Substitutions in a nanobody against a bacterial cupin-domain protein

The target is a bacterial protein containing a cupin domain: MTDVIVTSKDDARIWMEDQEVCREYYKTDKITFGMSELQPGAVGAIDPGHAEAHEVFFCVQGEVLCYVSQDNKYYHLKEGDAMLVPQGKDHKLFNIGDVKAILTWSCAPHQ

The starting nanobody is: QLQLVESGGGLVQPGGSLRLSCEASGFTPGEYVDAWYRQAPGKQRELVAFIRESGLTYYADSVKGRFTISRDNAKNTVYLQMNSLRPEDTAIYYCAKMDLYISMHVEVYWGKGTPVTVSS

Modelled complex:
Amino acid sequence: MTDVIVTSKDDARIWMEDQEVCREYYKTDKITFGMSELQPGAVGAIDPGHAEAHEVFFCVQGEVLCYVSQDNKYYHLKEGDAMLVPQGKDHKLFNIGDVKAILTWSCAPHQ
Amino acid sequence: QLQLVESGGGLVQPGGSLRLSCEASGFTPGEYVDAWYRQAPGKQRELVAFIRESGLTYYADSVKGRFTISRDNAKNTVYLQMNSLRPEDTAIYYCAKMDLYISMHVEVYWGKGTPVTVSS
């Protein structure tokens, strides 16, 4: 039986991807969900794409550039914007704003 | 027409310094990010640094503390001050303007490049 789970920010698994602070709230067989924080001017590491999942980013605060090396293109996300990254594409986030950037990320289905 | 012209490259010994310049012309008013990229032989072109109109800057880890990007808006010129140069900084350096107004993705305009060689 699966219960409803509430996970606080302090209880999420936390790690660094270069200057990107990552928090994973959930990783189930159906979905992964988390958030990232980047200080002004911070840059995350290249995050390899998912072979069989889509990933969605939602910009909660600030603004970022997202570099996708397979496209050799940058995508600009402002507060309230979402971006869908298909399977097999990597990404690297740059905080190009003057406030802390906050994004959520979701992958589904999780492999 | 839109043009980015780099200058200031050359041959320098390890530990030396160079200042690259990028003069822009023909760009309409808009929201741009000015950047320097580099491409070493046999490698992919990589972002070195960028600067926004607000003055916010980014530096690749390999150059932090050694390189400084700056802009002179009166001259429409972006600079890259490169100090404590190392042989691994050897590359062709390209300036670029990233246009943030493009609705689907950022459009990037490139200069022709200026070569930098760091060797003893």

Numbering runs sequentially along each chain, without an antibody scheme. The site on the target combines a strand running through K73, Y74, Y75 and H76 with a largely hydrophobic patch around V43, F94 and I96, and includes the charged E63, K78, D81 and D98. The nanobody's CDR3 lies along the strand, its framework Y37 hydrogen-bonds to target Y74, and its CDR2 covers the patch.

All structures and binding outcomes here come from computation, not experiment. Each step alters the parent, the best nanobody so far, and only improvements are carried forward.

Step 1. M104G removes a CDR3 side chain that only grazes target Y75. The substitution is computed to be favorable and enters the parent. G104 makes a backbone-to-backbone hydrogen bond with target H76, probably because glycine's flexibility lets the loop settle against the strand.

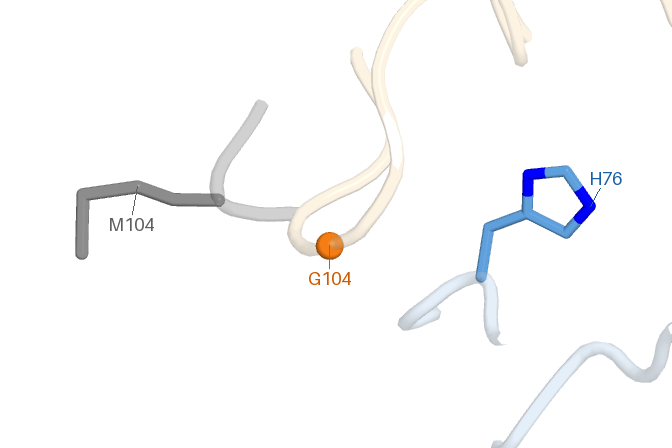
M104G beside target H76, with the old side chain in gray, the new residue in orange and the target in blue. Here and below, any dashes link polar atoms that lie close in one sampled model; the discussion ignores those that don't recur across predictions.

Step 2. L56T changes a CDR2 leucine that rests on target I96 and G97. Predicted affinity is essentially unchanged, so leucine stays. Threonine hydrogen-bonds to target D98, while nanobody H105 loses touch with target K73. The new bond may roughly repay the lost packing.

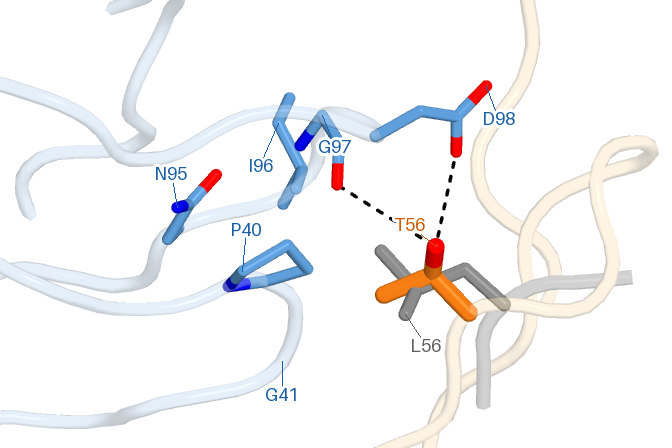
L56T with target I96, G97 and D98.

Step 3. M98I puts a branched side chain in CDR3, where methionine lies against target Y74. The variant is inferior by the score. It has no reliable pose, so one can only suspect that isoleucine lacks the reach to meet the ring.

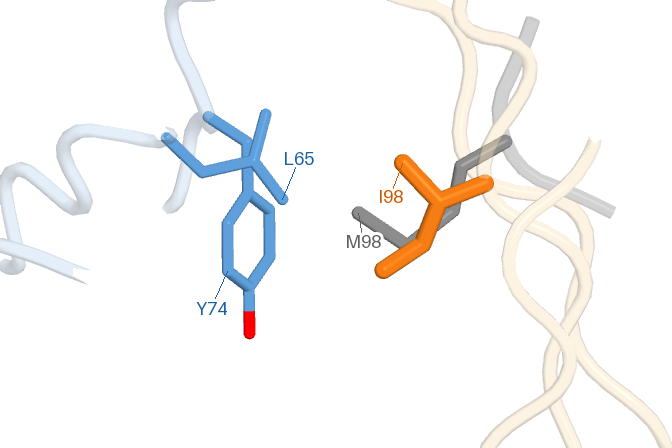
M98I with target L65 and Y74.

Step 4. L100H and G104T alter two residues that meet target H76, the leucine through packing and the glycine through its backbone. Together they are expected to reduce affinity sharply. The complex cannot be modelled with confidence, and either substitution could be responsible.

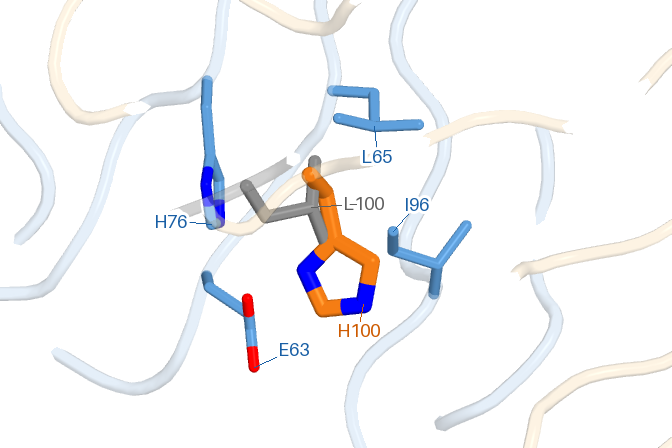
L100H among target E63, L65, H76 and I96.

Step 5. H105W enlarges a CDR3 ring that leans on target K73. The score hardly moves, and histidine is kept. Tryptophan touches both K73 and Y75. Elsewhere, nanobody L47 leaves target F94, and nanobody D61 is no longer near the like-charged target D18, so gains and losses may cancel.

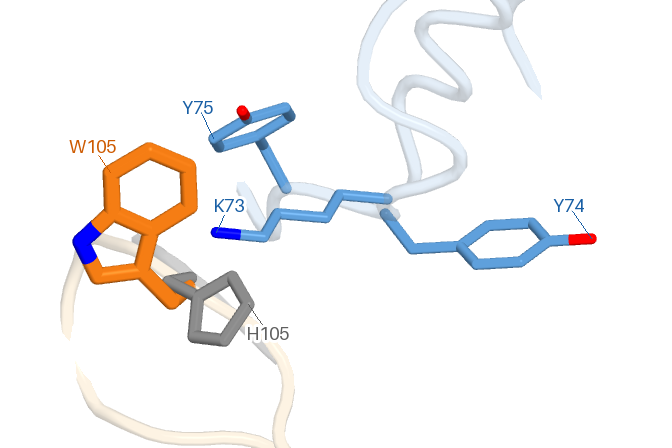
H105W with target K73, Y74 and Y75.

Step 6. G104P and V106T change the residues whose backbones pair with target H76 and Y74, respectively; the valine also packs along Y74, Y75 and H76. This pair is computed to be strongly unfavorable, and no dependable pose emerges. Proline restricts the backbone and lacks an amide hydrogen, while threonine adds polarity to a packed position, but their effects cannot be separated.

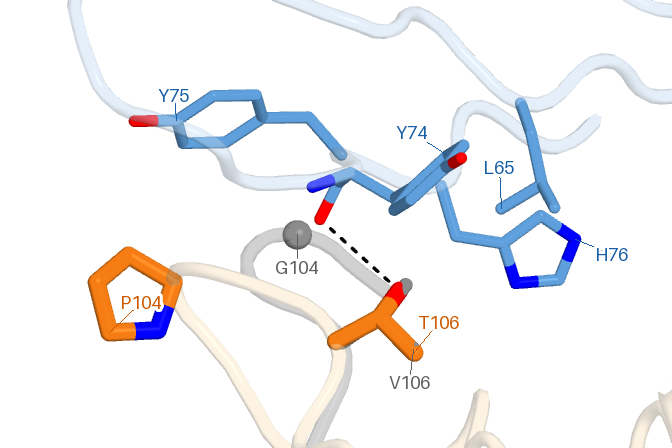
V106T and G104P with target L65, Y74, Y75 and H76.

Step 7. R52L replaces a CDR2 arginine that forms a salt bridge with target E63, touches I96 and hydrogen-bonds to its backbone, while V106I enlarges the valine on the target's Y74 strand. By the score the result is far inferior, and its placement is uncertain. Leucine cannot make arginine's polar bonds, although crowding by isoleucine could also contribute.

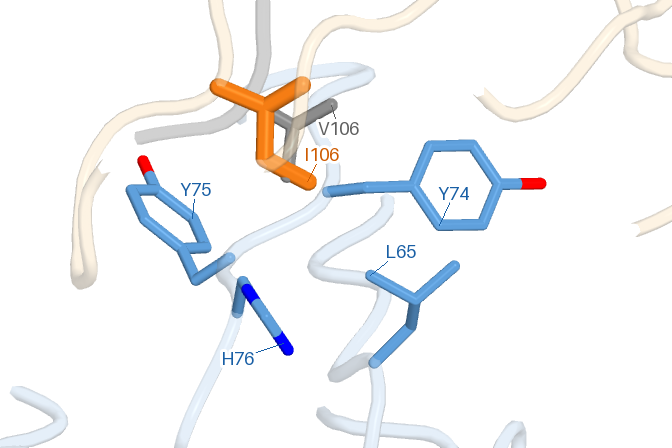
V106I with target L65, Y74, Y75 and H76.

Step 8. F50I and L56N change two CDR2 residues that contact target I96, the leucine also reaching G97. They are expected to reduce affinity. Poorer coverage of the hydrophobic patch is plausible, but there is no trustworthy pose to show it or to apportion the loss.

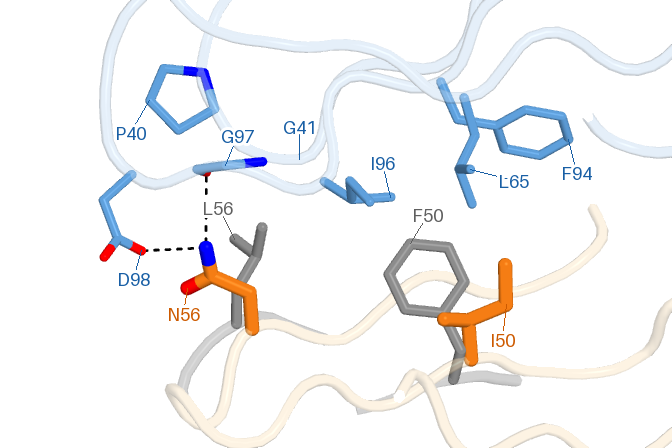
L56N and F50I with target F94, I96, G97 and D98.

Step 9. H105E places an acid where histidine contacts target K73. It is expected to enhance affinity and is carried forward. Glutamate packs against K73 and Y75 and forms a salt bridge with K73, while nanobody Y101 and S103 gain contacts with target K78. Since tryptophan touched the same two residues without benefit, charge pairing is the likely advantage.

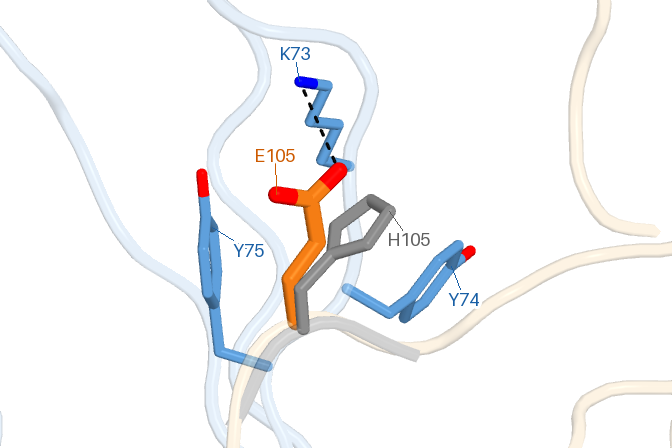
H105E with target K73, Y74 and Y75.

Step 10. G104V adds a branched side chain at the glycine bonded to the backbone of target H76. The computed effect is very unfavorable. That bond survives, and nanobody V108 gains contact with target Y74, but Y101 and S103 let go of target K78. As methionine also ranked below glycine, the loop probably needs a shape that bulky side chains disfavor.

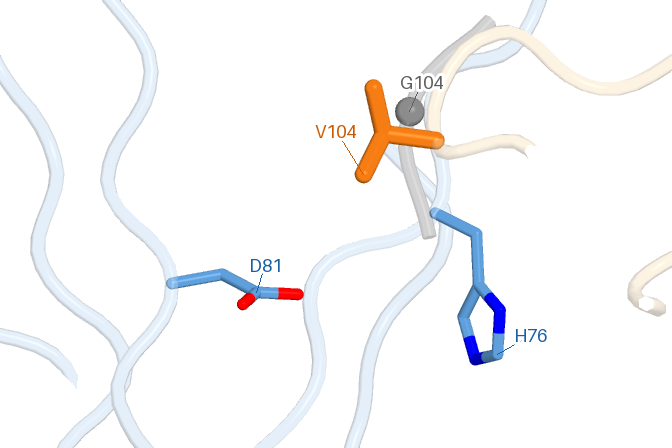
G104V with target H76 and D81.

Step 11. Y58L replaces a CDR2 tyrosine lying on target V43 and F94, and I102S replaces a CDR3 isoleucine that only brushes target H76 and K78. Superior by the score, this variant becomes the parent. L58 keeps the tyrosine's partners and adds target G41, and S102 makes a backbone hydrogen bond to H76. Nanobody V33 now packs against target I96, whereas R52 stops doing so and S103 leaves target K78. Either substitution could supply the gain.

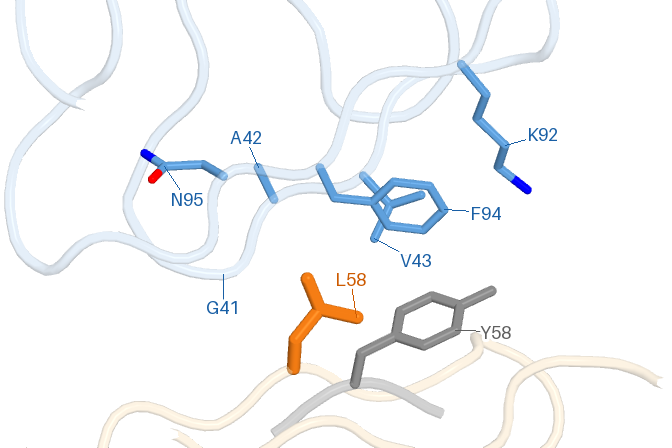
Y58L with target G41, V43 and F94.

Step 12. L56M exchanges the leucine, now touching target P40, I96 and G97, for an unbranched chain. It is computed to be favorable and is retained. Methionine packs only against I96, so the contacts offer no clear explanation.

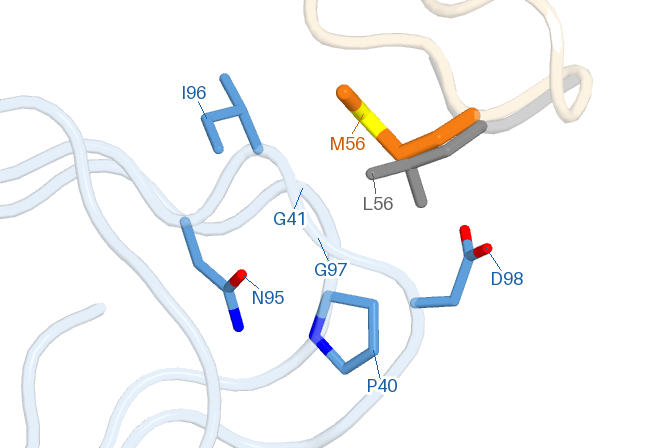
L56M with target P40, I96, G97 and D98.

Step 13. L58Y returns tyrosine to where leucine meets target G41, V43 and F94. The reversal is expected to reduce affinity. The G41 contact disappears, as do those of nanobody V33, F50 and S54 with target I96, Y74 and D98, respectively. Leucine is thus preferred in its own right, perhaps because its smaller size lets CDR2 seat more closely.

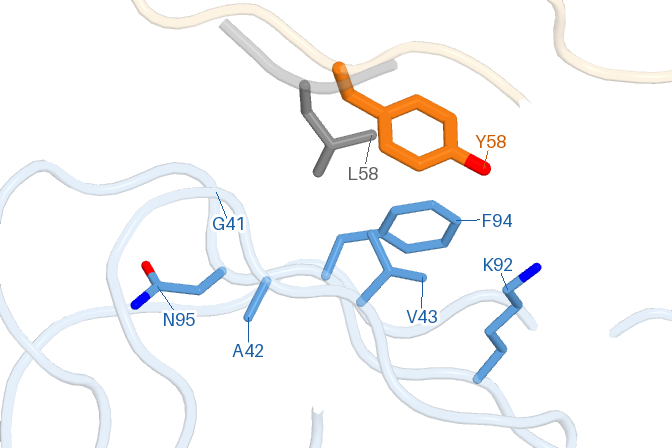
L58Y with target G41, V43 and F94.

Step 14. L58N offers the same target residues, G41, V43 and F94, a polar side chain of about leucine's size. The score puts it far below the parent. Asparagine hydrogen-bonds to the G41 backbone but gives up the packing, and nanobody F50 loses target Y74 and F94. Although other contacts appear nearby, the patch seems to need hydrophobic cover here.

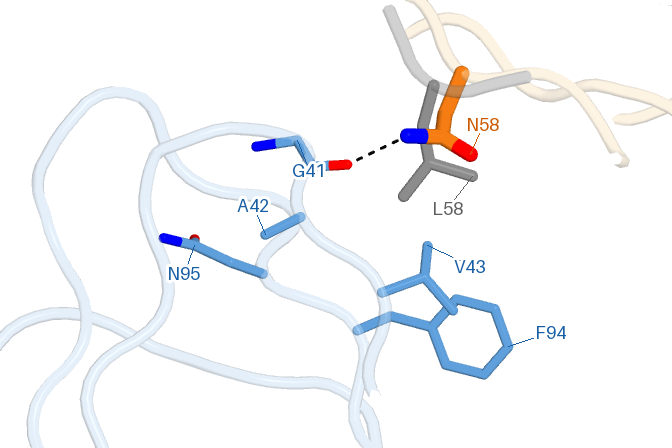
L58N with target G41, V43 and F94.

Step 15. V106F introduces a ring at the valine that packs along target Y74 to H76 and pairs with the Y74 backbone. This is computed to be unfavorable. Phenylalanine reaches target L65, but the backbone bond is lost, along with the bond from nanobody Y37 to Y74. New contacts from framework Q44 and L47 suggest that the bulk shifts the nanobody.

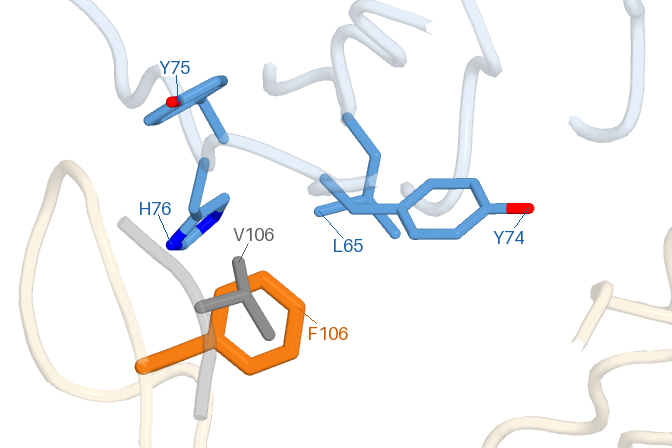
V106F with target L65, Y74, Y75 and H76.

Step 16. V106S puts a small polar residue in place of that valine on target Y74, Y75 and H76. A large reduction in affinity is expected. Serine keeps the backbone bond but packs only against Y74, and nanobody S102 loses its bond to H76. Backbone pairing apparently needs the support of a fitting nonpolar side chain.

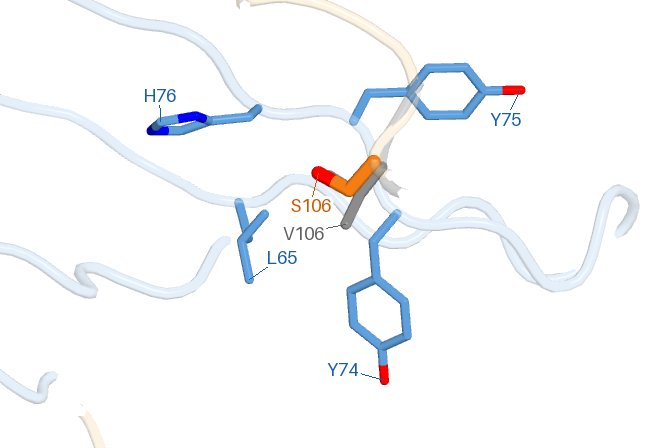
V106S with target L65, Y74, Y75 and H76.

Step 17. L100G removes the side chain that rests on target H76. The variant is markedly inferior by the score. Glycine scarcely reaches target E63 and H76, and nanobody F50 shifts from target Y74 to L65. Lost packing and a looser loop probably both contribute.

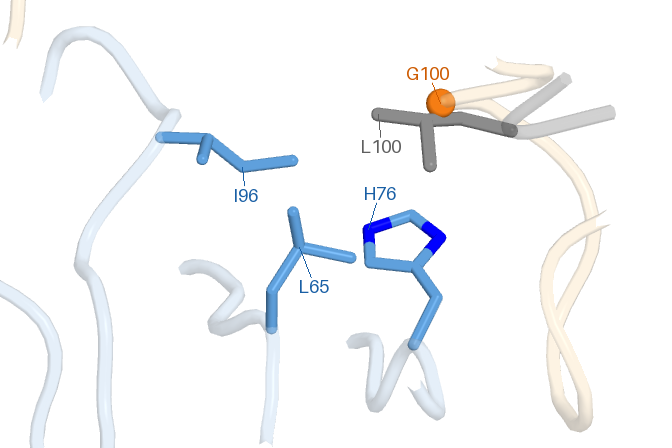
L100G with target L65, H76 and I96.

Step 18. M98E introduces a charge where methionine meets target Y74. It is computed to be highly unfavorable. Glutamate leaves Y74 and merely skims target L65, while nanobody F50 loses target Y74 and F94. Taken with M98I, this suggests a need for a long, flexible, nonpolar chain.

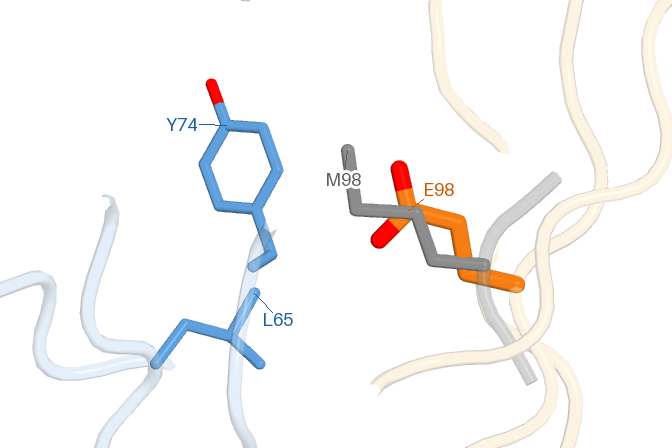
M98E with target L65 and Y74.

The best design is the variant from step 12, which carries L56M, Y58L, I102S, M104G and H105E. It ranks far above the start and has a confidently predicted interface.

Its sequence is: QLQLVESGGGLVQPGGSLRLSCEASGFTPGEYVDAWYRQAPGKQRELVAFIRESGMTLYADSVKGRFTISRDNAKNTVYLQMNSLRPEDTAIYYCAKMDLYSSGEVEVYWGKGTPVTVSS

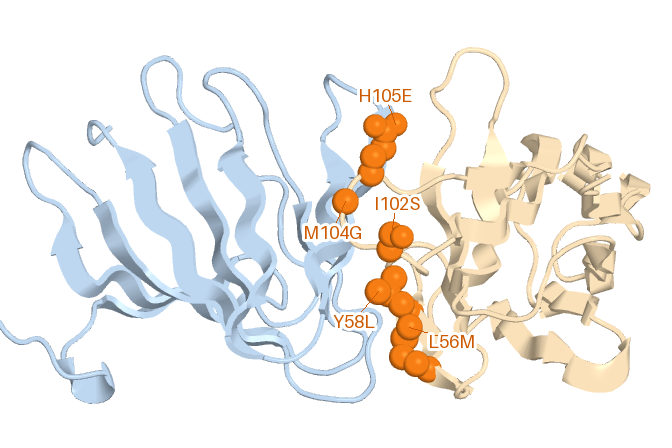
The final complex, with the target in pale blue, the nanobody in pale orange and the side chains that differ from the start as orange spheres.

Along the target's strand, the predictions favor a CDR3 that pairs backbone to backbone with H76 and Y74, using glycine at 104 and a compact hydrophobic valine at 106. Between them, glutamate at 105 answers target K73. Methionine at 98 and leucine at 100 cover target Y74 and H76, supported by hydrogen bonds from nanobody Y37 and residues 101 to 103.

Over the hydrophobic patch, they favor leucine at 58 against target G41, V43 and F94, and methionine at 56 against I96. Nanobody F50 spans target Y74 and F94, and R52 pairs with target E63, although neither was varied alone. The predictions argue against bulk at 104, an aromatic ring or a small polar residue at 58 or 106, branching or negative charge at 98, and removal of the side chain at 100.